Biochemist: The target is a dUTPase from Bacillota: MDKLEKIFYLQKKLDDKIIQQRNVEFDLEIWIEKEVLAIISELAELLNETNFKWWKNPKKIDNSAIKGEIIDVFHFVISICLKVGITPQELYDAYLDKNKENILRQEGLTEKKGYSLNE

The starting nanobody, numbered sequentially along its chain: EVQLLESGGGEVQPGGSLRLSCAASGFTISNYYLSWYRQAPGKQREWVSVILPGGGYDYAESVKGRFTISRDNAKNTLYLQMSSLRAEDTAVYYCTSDKSAGYTYGSELEYWGQGTLVTVKP

Predicted complex (target, then binder):
Amino acid sequence: MDKLEKIFYLQKKLDDKIIQQRNVEFDLEIWIEKEVLAIISELAELLNETNFKWWKNPKKIDNSAIKGEIIDVFHFVISICLKVGITPQELYDAYLDKNKENILRQEGLTEKKGYSLNE
Amino acid sequence: EVQLLESGGGEVQPGGSLRLSCAASGFTISNYYLSWYRQAPGKQREWVSVILPGGGYDYAESVKGRFTISRDNAKNTLYLQMSSLRAEDTAVYYCTSDKSAGYTYGSELEYWGQGTLVTVKP
């Protein structure tokens, strides 16, 4: 079992346990909305670990707290993947394709292909 | 009419081997997490092994190196090859299935077989 497969498997087990313990049942659209709101909440907690509030005295940055909030966001992203049917293999392949496209965009090679000149 | 049916249990001597089978009907196993659990008399049910749709697998520490999980999607069947069996392996063994991707409602999260008894004689 590779690491990405294990992450998906463990997240599925956690999600199933929460659904069972809380006795919740939502349709897919509502699940997506709730998990996106959870991500927004975790992103706000991540921001609170920075000195973004210009009206307050700076605090010492806690890298451990920052890493914790990033991992919390990641849990919810994987949970959404599971609910919409993205598999570990699909996530990996899609990342590679998008990464390649983004690199080409920085080099100016991709979006002008179809619009260069009429031929 | 989803069913999981275990077979292959029986009595063996210590150090012996058994192969458990779990035949699935009413669904195709290709996109499911497939697991083995076991429950010894008077003890809590414990996880034994899992196999994923992509072929990844994992084992409980107590069975690593002795048990091998596999599946045959064409036969719609999950297997557990058990070797070097010990008295502590005596239990009812259950197979389970859980959809690996896509939307599921609560009571549809897992299917369980009725179990097959493995007895390792002292």

Structural biologist: All the complexes are computed models, and the binding outcomes are predictions from them, not measurements.

Biochemist: Would you expect G56Y and Y57F to help this binder engage the target?

Structural biologist: No, they should hinder engagement, so the starting design remains our reference, the best so far. In CDR2, G56 grazes target M1 and E5, while Y57 makes a backbone-to-backbone hydrogen bond with M1. The candidate can't be reliably placed on the target, so I can't trace its contacts or blame either edit.

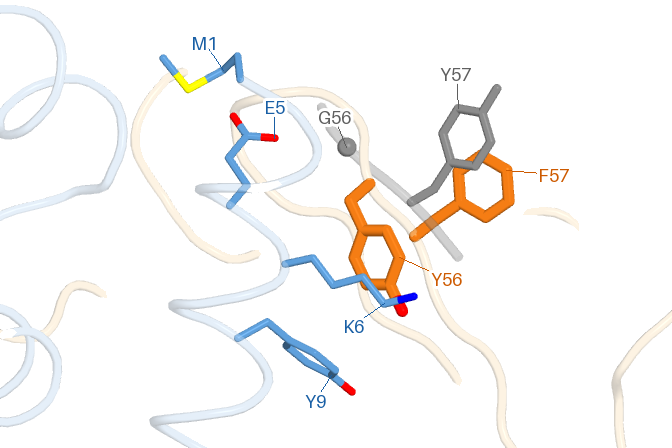
G56Y and Y57F, with old side chains in gray, new ones in orange, and target M1, E5, K6 and Y9 in blue. Only one of the repeated predictions is pictured each time, with dashes for its possible hydrogen bonds; the text counts only contacts that most of the models share.

Biochemist: What would you expect from S100A with Y105P?

Structural biologist: Expect much stronger binding, and this becomes the reference. Both sit in CDR3. S100 brushes target L82, and alanine only skims K12 and L82. Y105 hardly reaches target F26 and D27, whereas proline rests against E25. Its ring may also steady the loop, though neither edit can be credited alone.

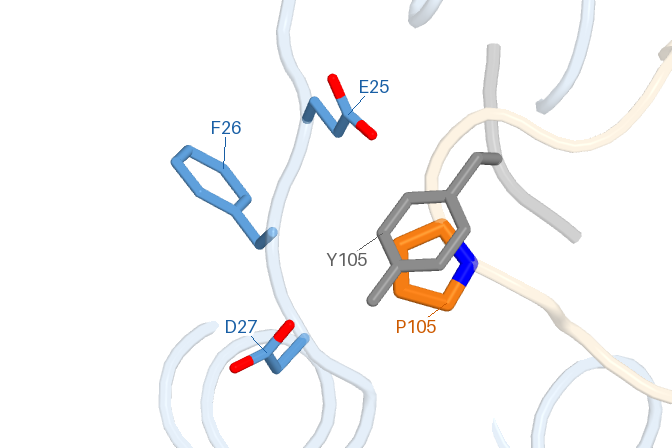
Y105P beside target E25, F26 and D27.

Biochemist: Does G54S improve binding, or is it a liability?

Structural biologist: Neither; it's predicted to be neutral, so glycine stays. Serine turns this CDR2 position's faint contact with target E5 into a hydrogen bond. Meanwhile, binder L52 loses target Y9, and binder Y103 loses its hydrogen bond to target W31 and packing against K83. Gain and losses may cancel.

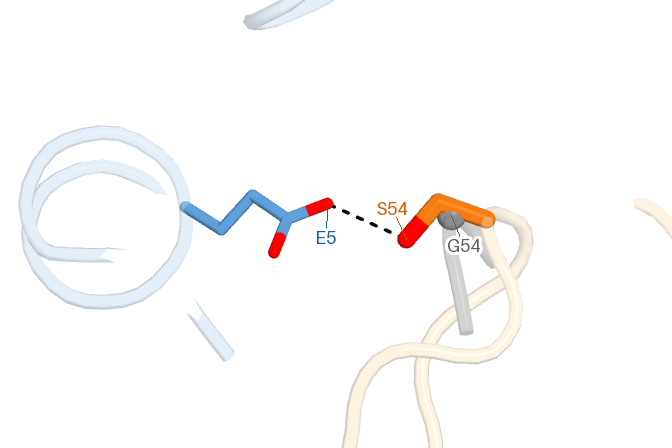
G54S beside target E5.

Biochemist: Would you expect D58W to help engagement?

Structural biologist: No, it should hinder it badly, and aspartate stays. In the reference, D58 in CDR2 only brushes target M1 and K6. Tryptophan lies against both, and binder G54 gains a backbone hydrogen bond to target E5, but binder L52 loses M1. D58 forms a salt bridge with K6 in the starting model, so a small acid may suit this spot better than a bulky ring.

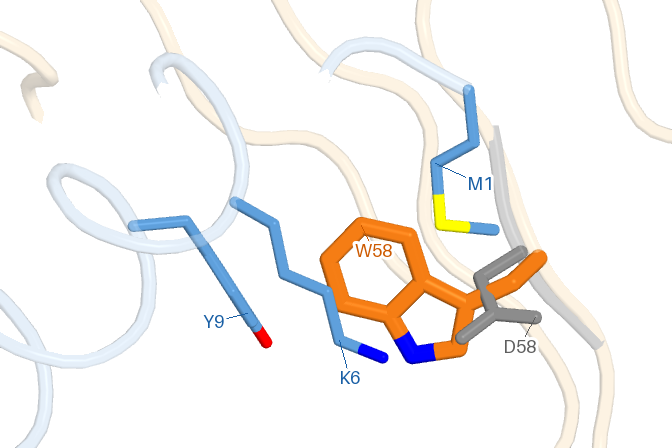
D58W with target M1, K6 and Y9.

Biochemist: What if V50W and D98K were applied together?

Structural biologist: Expect much weaker binding; neither is kept. V50 in CDR2 sits against target Y9, and D98 in CDR3 forms salt bridges with target K12 and K13, despite lying near the target's acidic D16. The candidate can't be placed with confidence. Tryptophan might crowd Y9, or lysine might repel the target's lysines.

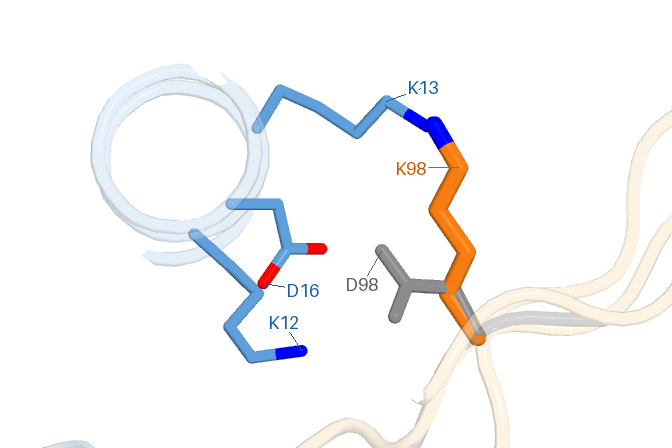
D98K with target K12, K13 and D16, the candidate overlaid on the reference pose.

Biochemist: Does G54T with P105Y improve binding, or is it a liability?

Structural biologist: It's a predicted liability, so the reference stands. Threonine hydrogen-bonds to target E5, which glycine only grazes, but tyrosine gives up proline's packing against target E25 and finds no lasting partner. Binder L52 and Y103 lose the same contacts as with the neutral G54S. I suspect the missing proline, although threonine's extra methyl could matter too.

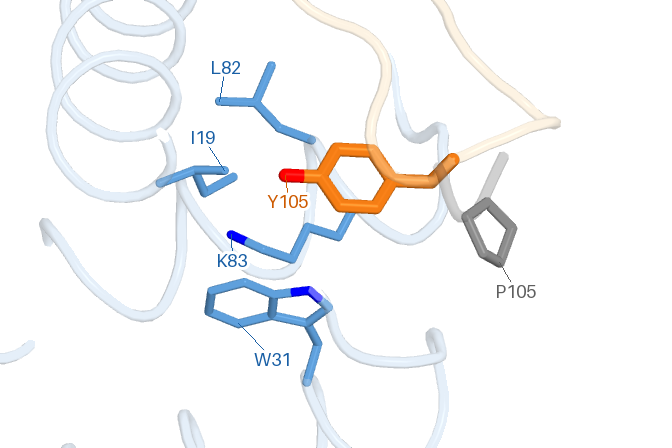
P105Y with target I19, W31, L82 and K83, the old binder overlaid on the new pose.

Biochemist: Would you expect A100T and L109K to help?

Structural biologist: No, they should hinder engagement, and both are dropped. Threonine skims target K12 and L82, as alanine does. L109 in CDR3 leans on target D16, whereas lysine holds no consistent contact despite its complementary charge. Binder G106 also loses its backbone hydrogen bond to target E25. Lost packing is a plausible cause, but threonine isn't cleared.

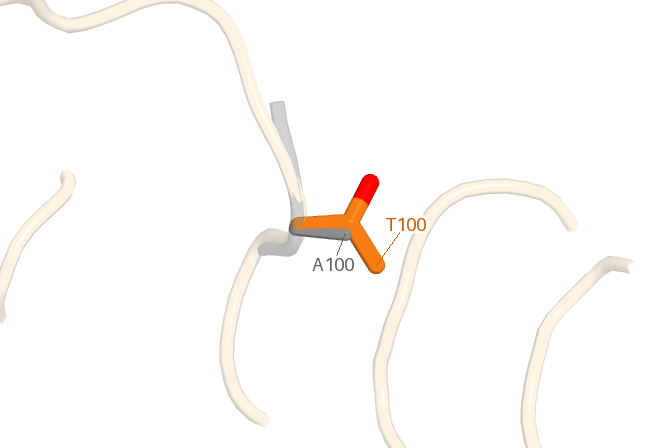
A100T, with no target residue near enough to draw.

Biochemist: What would you expect from L52V with G106R?

Structural biologist: Expect stronger binding; both enter the reference. In CDR2, valine keeps leucine's contacts with target M1 and E5 but loses Y9. In CDR3, G106 offers only a backbone hydrogen bond to target E25. Arginine retains it, lies along target I19 and N23, and hydrogen-bonds to Q20, N23 and the backbones of I19 and Q20. Its long reach and polar tip plausibly outweigh binder Y103 losing its W31 hydrogen bond and K83 packing, though valine's share is unknown.

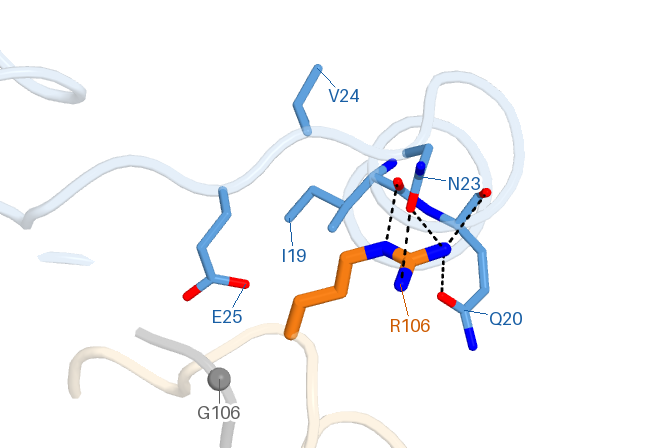
G106R with target I19, Q20, N23, V24 and E25.

Biochemist: Is G56R with R106P an improvement or a liability?

Structural biologist: A severe liability, by prediction, so neither stays. R56 replaces glycine's glancing contacts with packing against target M1 and E5 and salt bridges to D2 and E5. P106 touches target I19 and E25 but forfeits arginine's hydrogen bonds, and binder Y103 loses target L28. Proline's inability to donate hydrogen bonds may be costly, or position 56 may need glycine's flexibility.

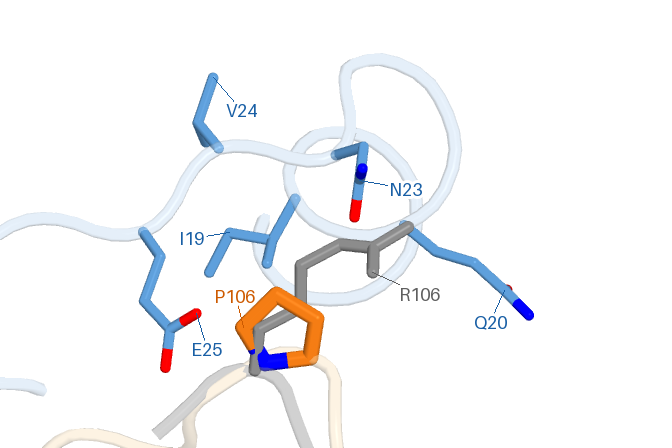
R106P with target I19, Q20, N23, V24 and E25.

Biochemist: Would G54T and A100P help the binder engage?

Structural biologist: No, they should hinder it, leaving the reference unchanged. Threonine again hydrogen-bonds to target E5. Alanine grazes only target L82, while proline also brushes K12. Binder S35 gains a hydrogen bond to target Y9, and binder D58 settles against M1. However, binder R106 releases the backbones of target I19 and Q20. Proline might distort CDR3, but the edits aren't separated.

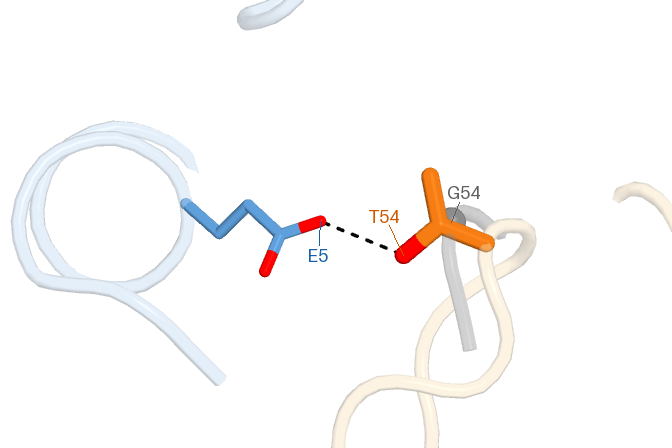
G54T beside target E5.

Biochemist: What if G54S were applied to this reference?

Structural biologist: Expect roughly unchanged binding, so glycine remains. Serine gains the hydrogen bond to target E5, while binder R106 loses those same backbone bonds. Their loss alone therefore seems insufficient to explain the previous candidate.

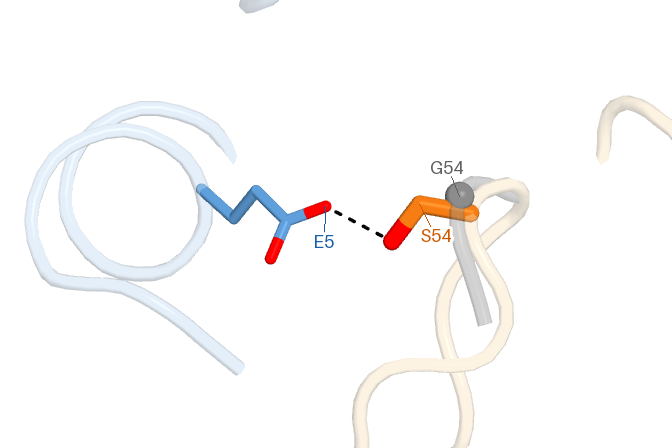
G54S next to target E5.

Biochemist: Does P105E improve binding, or is it a liability?

Structural biologist: It's a predicted liability, and proline stays. Proline touches target E25 only lightly here, while glutamate puts a negative charge beside that acid. Binder R106 also loses its bond to target I19's backbone. Repulsion and a looser loop could both contribute.

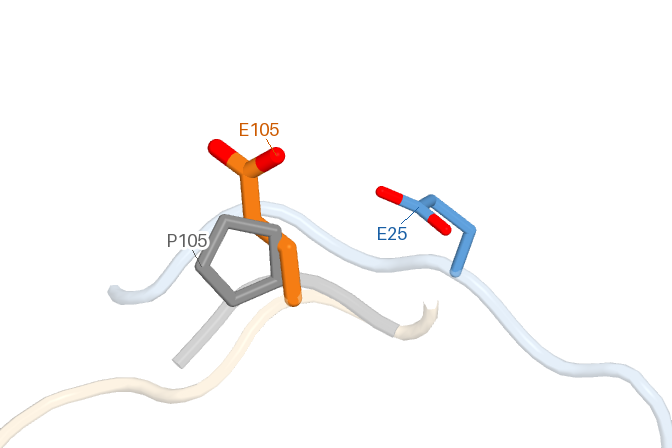
P105E beside target E25.

Biochemist: Would you expect R106K to help?

Structural biologist: No, predicted engagement seems unaffected, and arginine is retained. Lysine lies against target I19, N23 and E25, keeping only the hydrogen bond to N23. A long, positive side chain apparently matters more than arginine's full network.

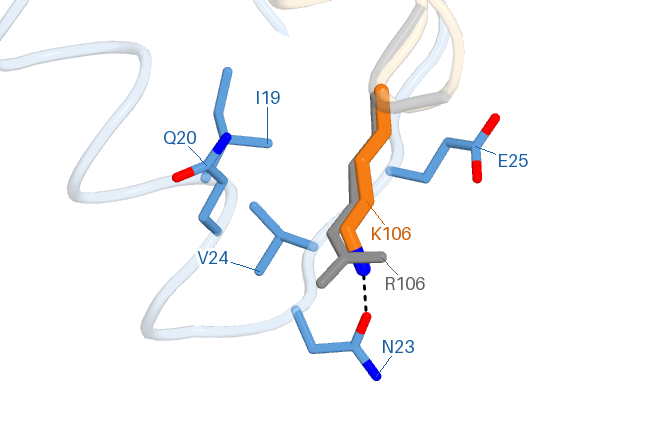
R106K with target I19, Q20, N23, V24 and E25.

Biochemist: What would you expect from T104I with E110K?

Structural biologist: Expect weaker binding; neither CDR3 edit is kept. Position 104 just brushes target K12 either way. E110 forms a salt bridge with target K13, whereas lysine finds no stable partner. Binder D98 also loses its bridge to K12, and R106 its bond to target Q20's backbone. Charge reversal near the target's lysines is the likelier cause, though it isn't isolated.

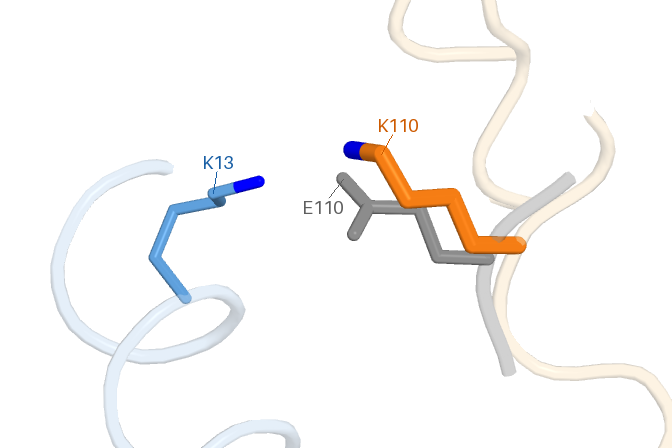
E110K beside target K13.

Biochemist: Does A101Y improve binding, or is it a liability?

Structural biologist: It improves predicted binding and becomes the reference. In CDR3, alanine contacts only target G85. Tyrosine spreads across target L82, G85, T87 and P88, a largely nonpolar patch that probably suits its broad ring.

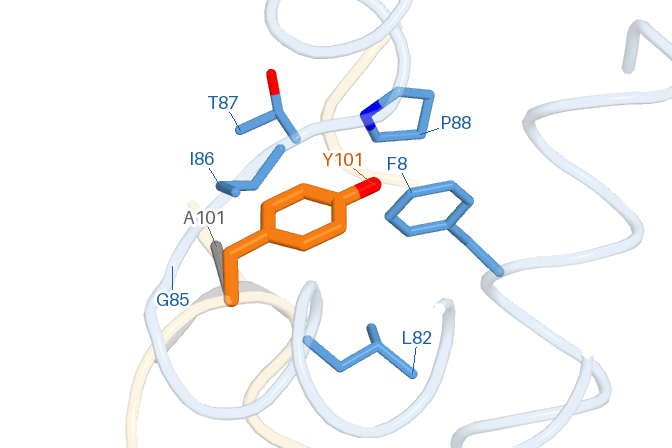
A101Y with target F8, L82, G85, I86, T87 and P88.

Biochemist: Which design is best overall?

Structural biologist: The one carrying L52V, S100A, A101Y, Y105P and G106R, predicted to bind far better than the start, with a confidently modeled interface: EVQLLESGGGEVQPGGSLRLSCAASGFTISNYYLSWYRQAPGKQREWVSVIVPGGGYDYAESVKGRFTISRDNAKNTLYLQMSSLRAEDTAVYYCTSDKAYGYTPRSELEYWGQGTLVTVKP

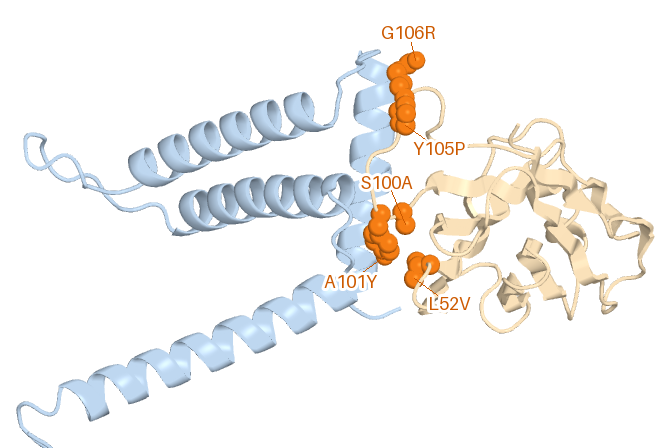
The final complex, with the target pale blue, the binder pale orange and side chains that differ from the start as orange spheres.

Biochemist: So what does this target want from a binder?

Structural biologist: In CDR3, the predictions favor tyrosine at 101 over the patch from target L82 to P88, proline at 105, and arginine or lysine at 106 along target I19 and N23. Acidic binder D98 and E110 meet target K12 and K13, while binder L109 packs against D16, I19 and Q20. Binder Y33 contacts target Y9 and K12, and binder Y103 contacts target F26, D27, L28 and W31, though neither is varied. In CDR2, compact V50 and V52 meet target Y9 and M1, and D58 pairs with target K6. Binder Y57, K99 and G102 add backbone hydrogen bonds.

The predictions argue against tryptophan at 58 and glutamate at 105. Paired edits also caution against bulk at 50 or 56, lysine at 98, 109 or 110, and proline at 100 or 106. An added contact alone doesn't promise stronger predicted binding.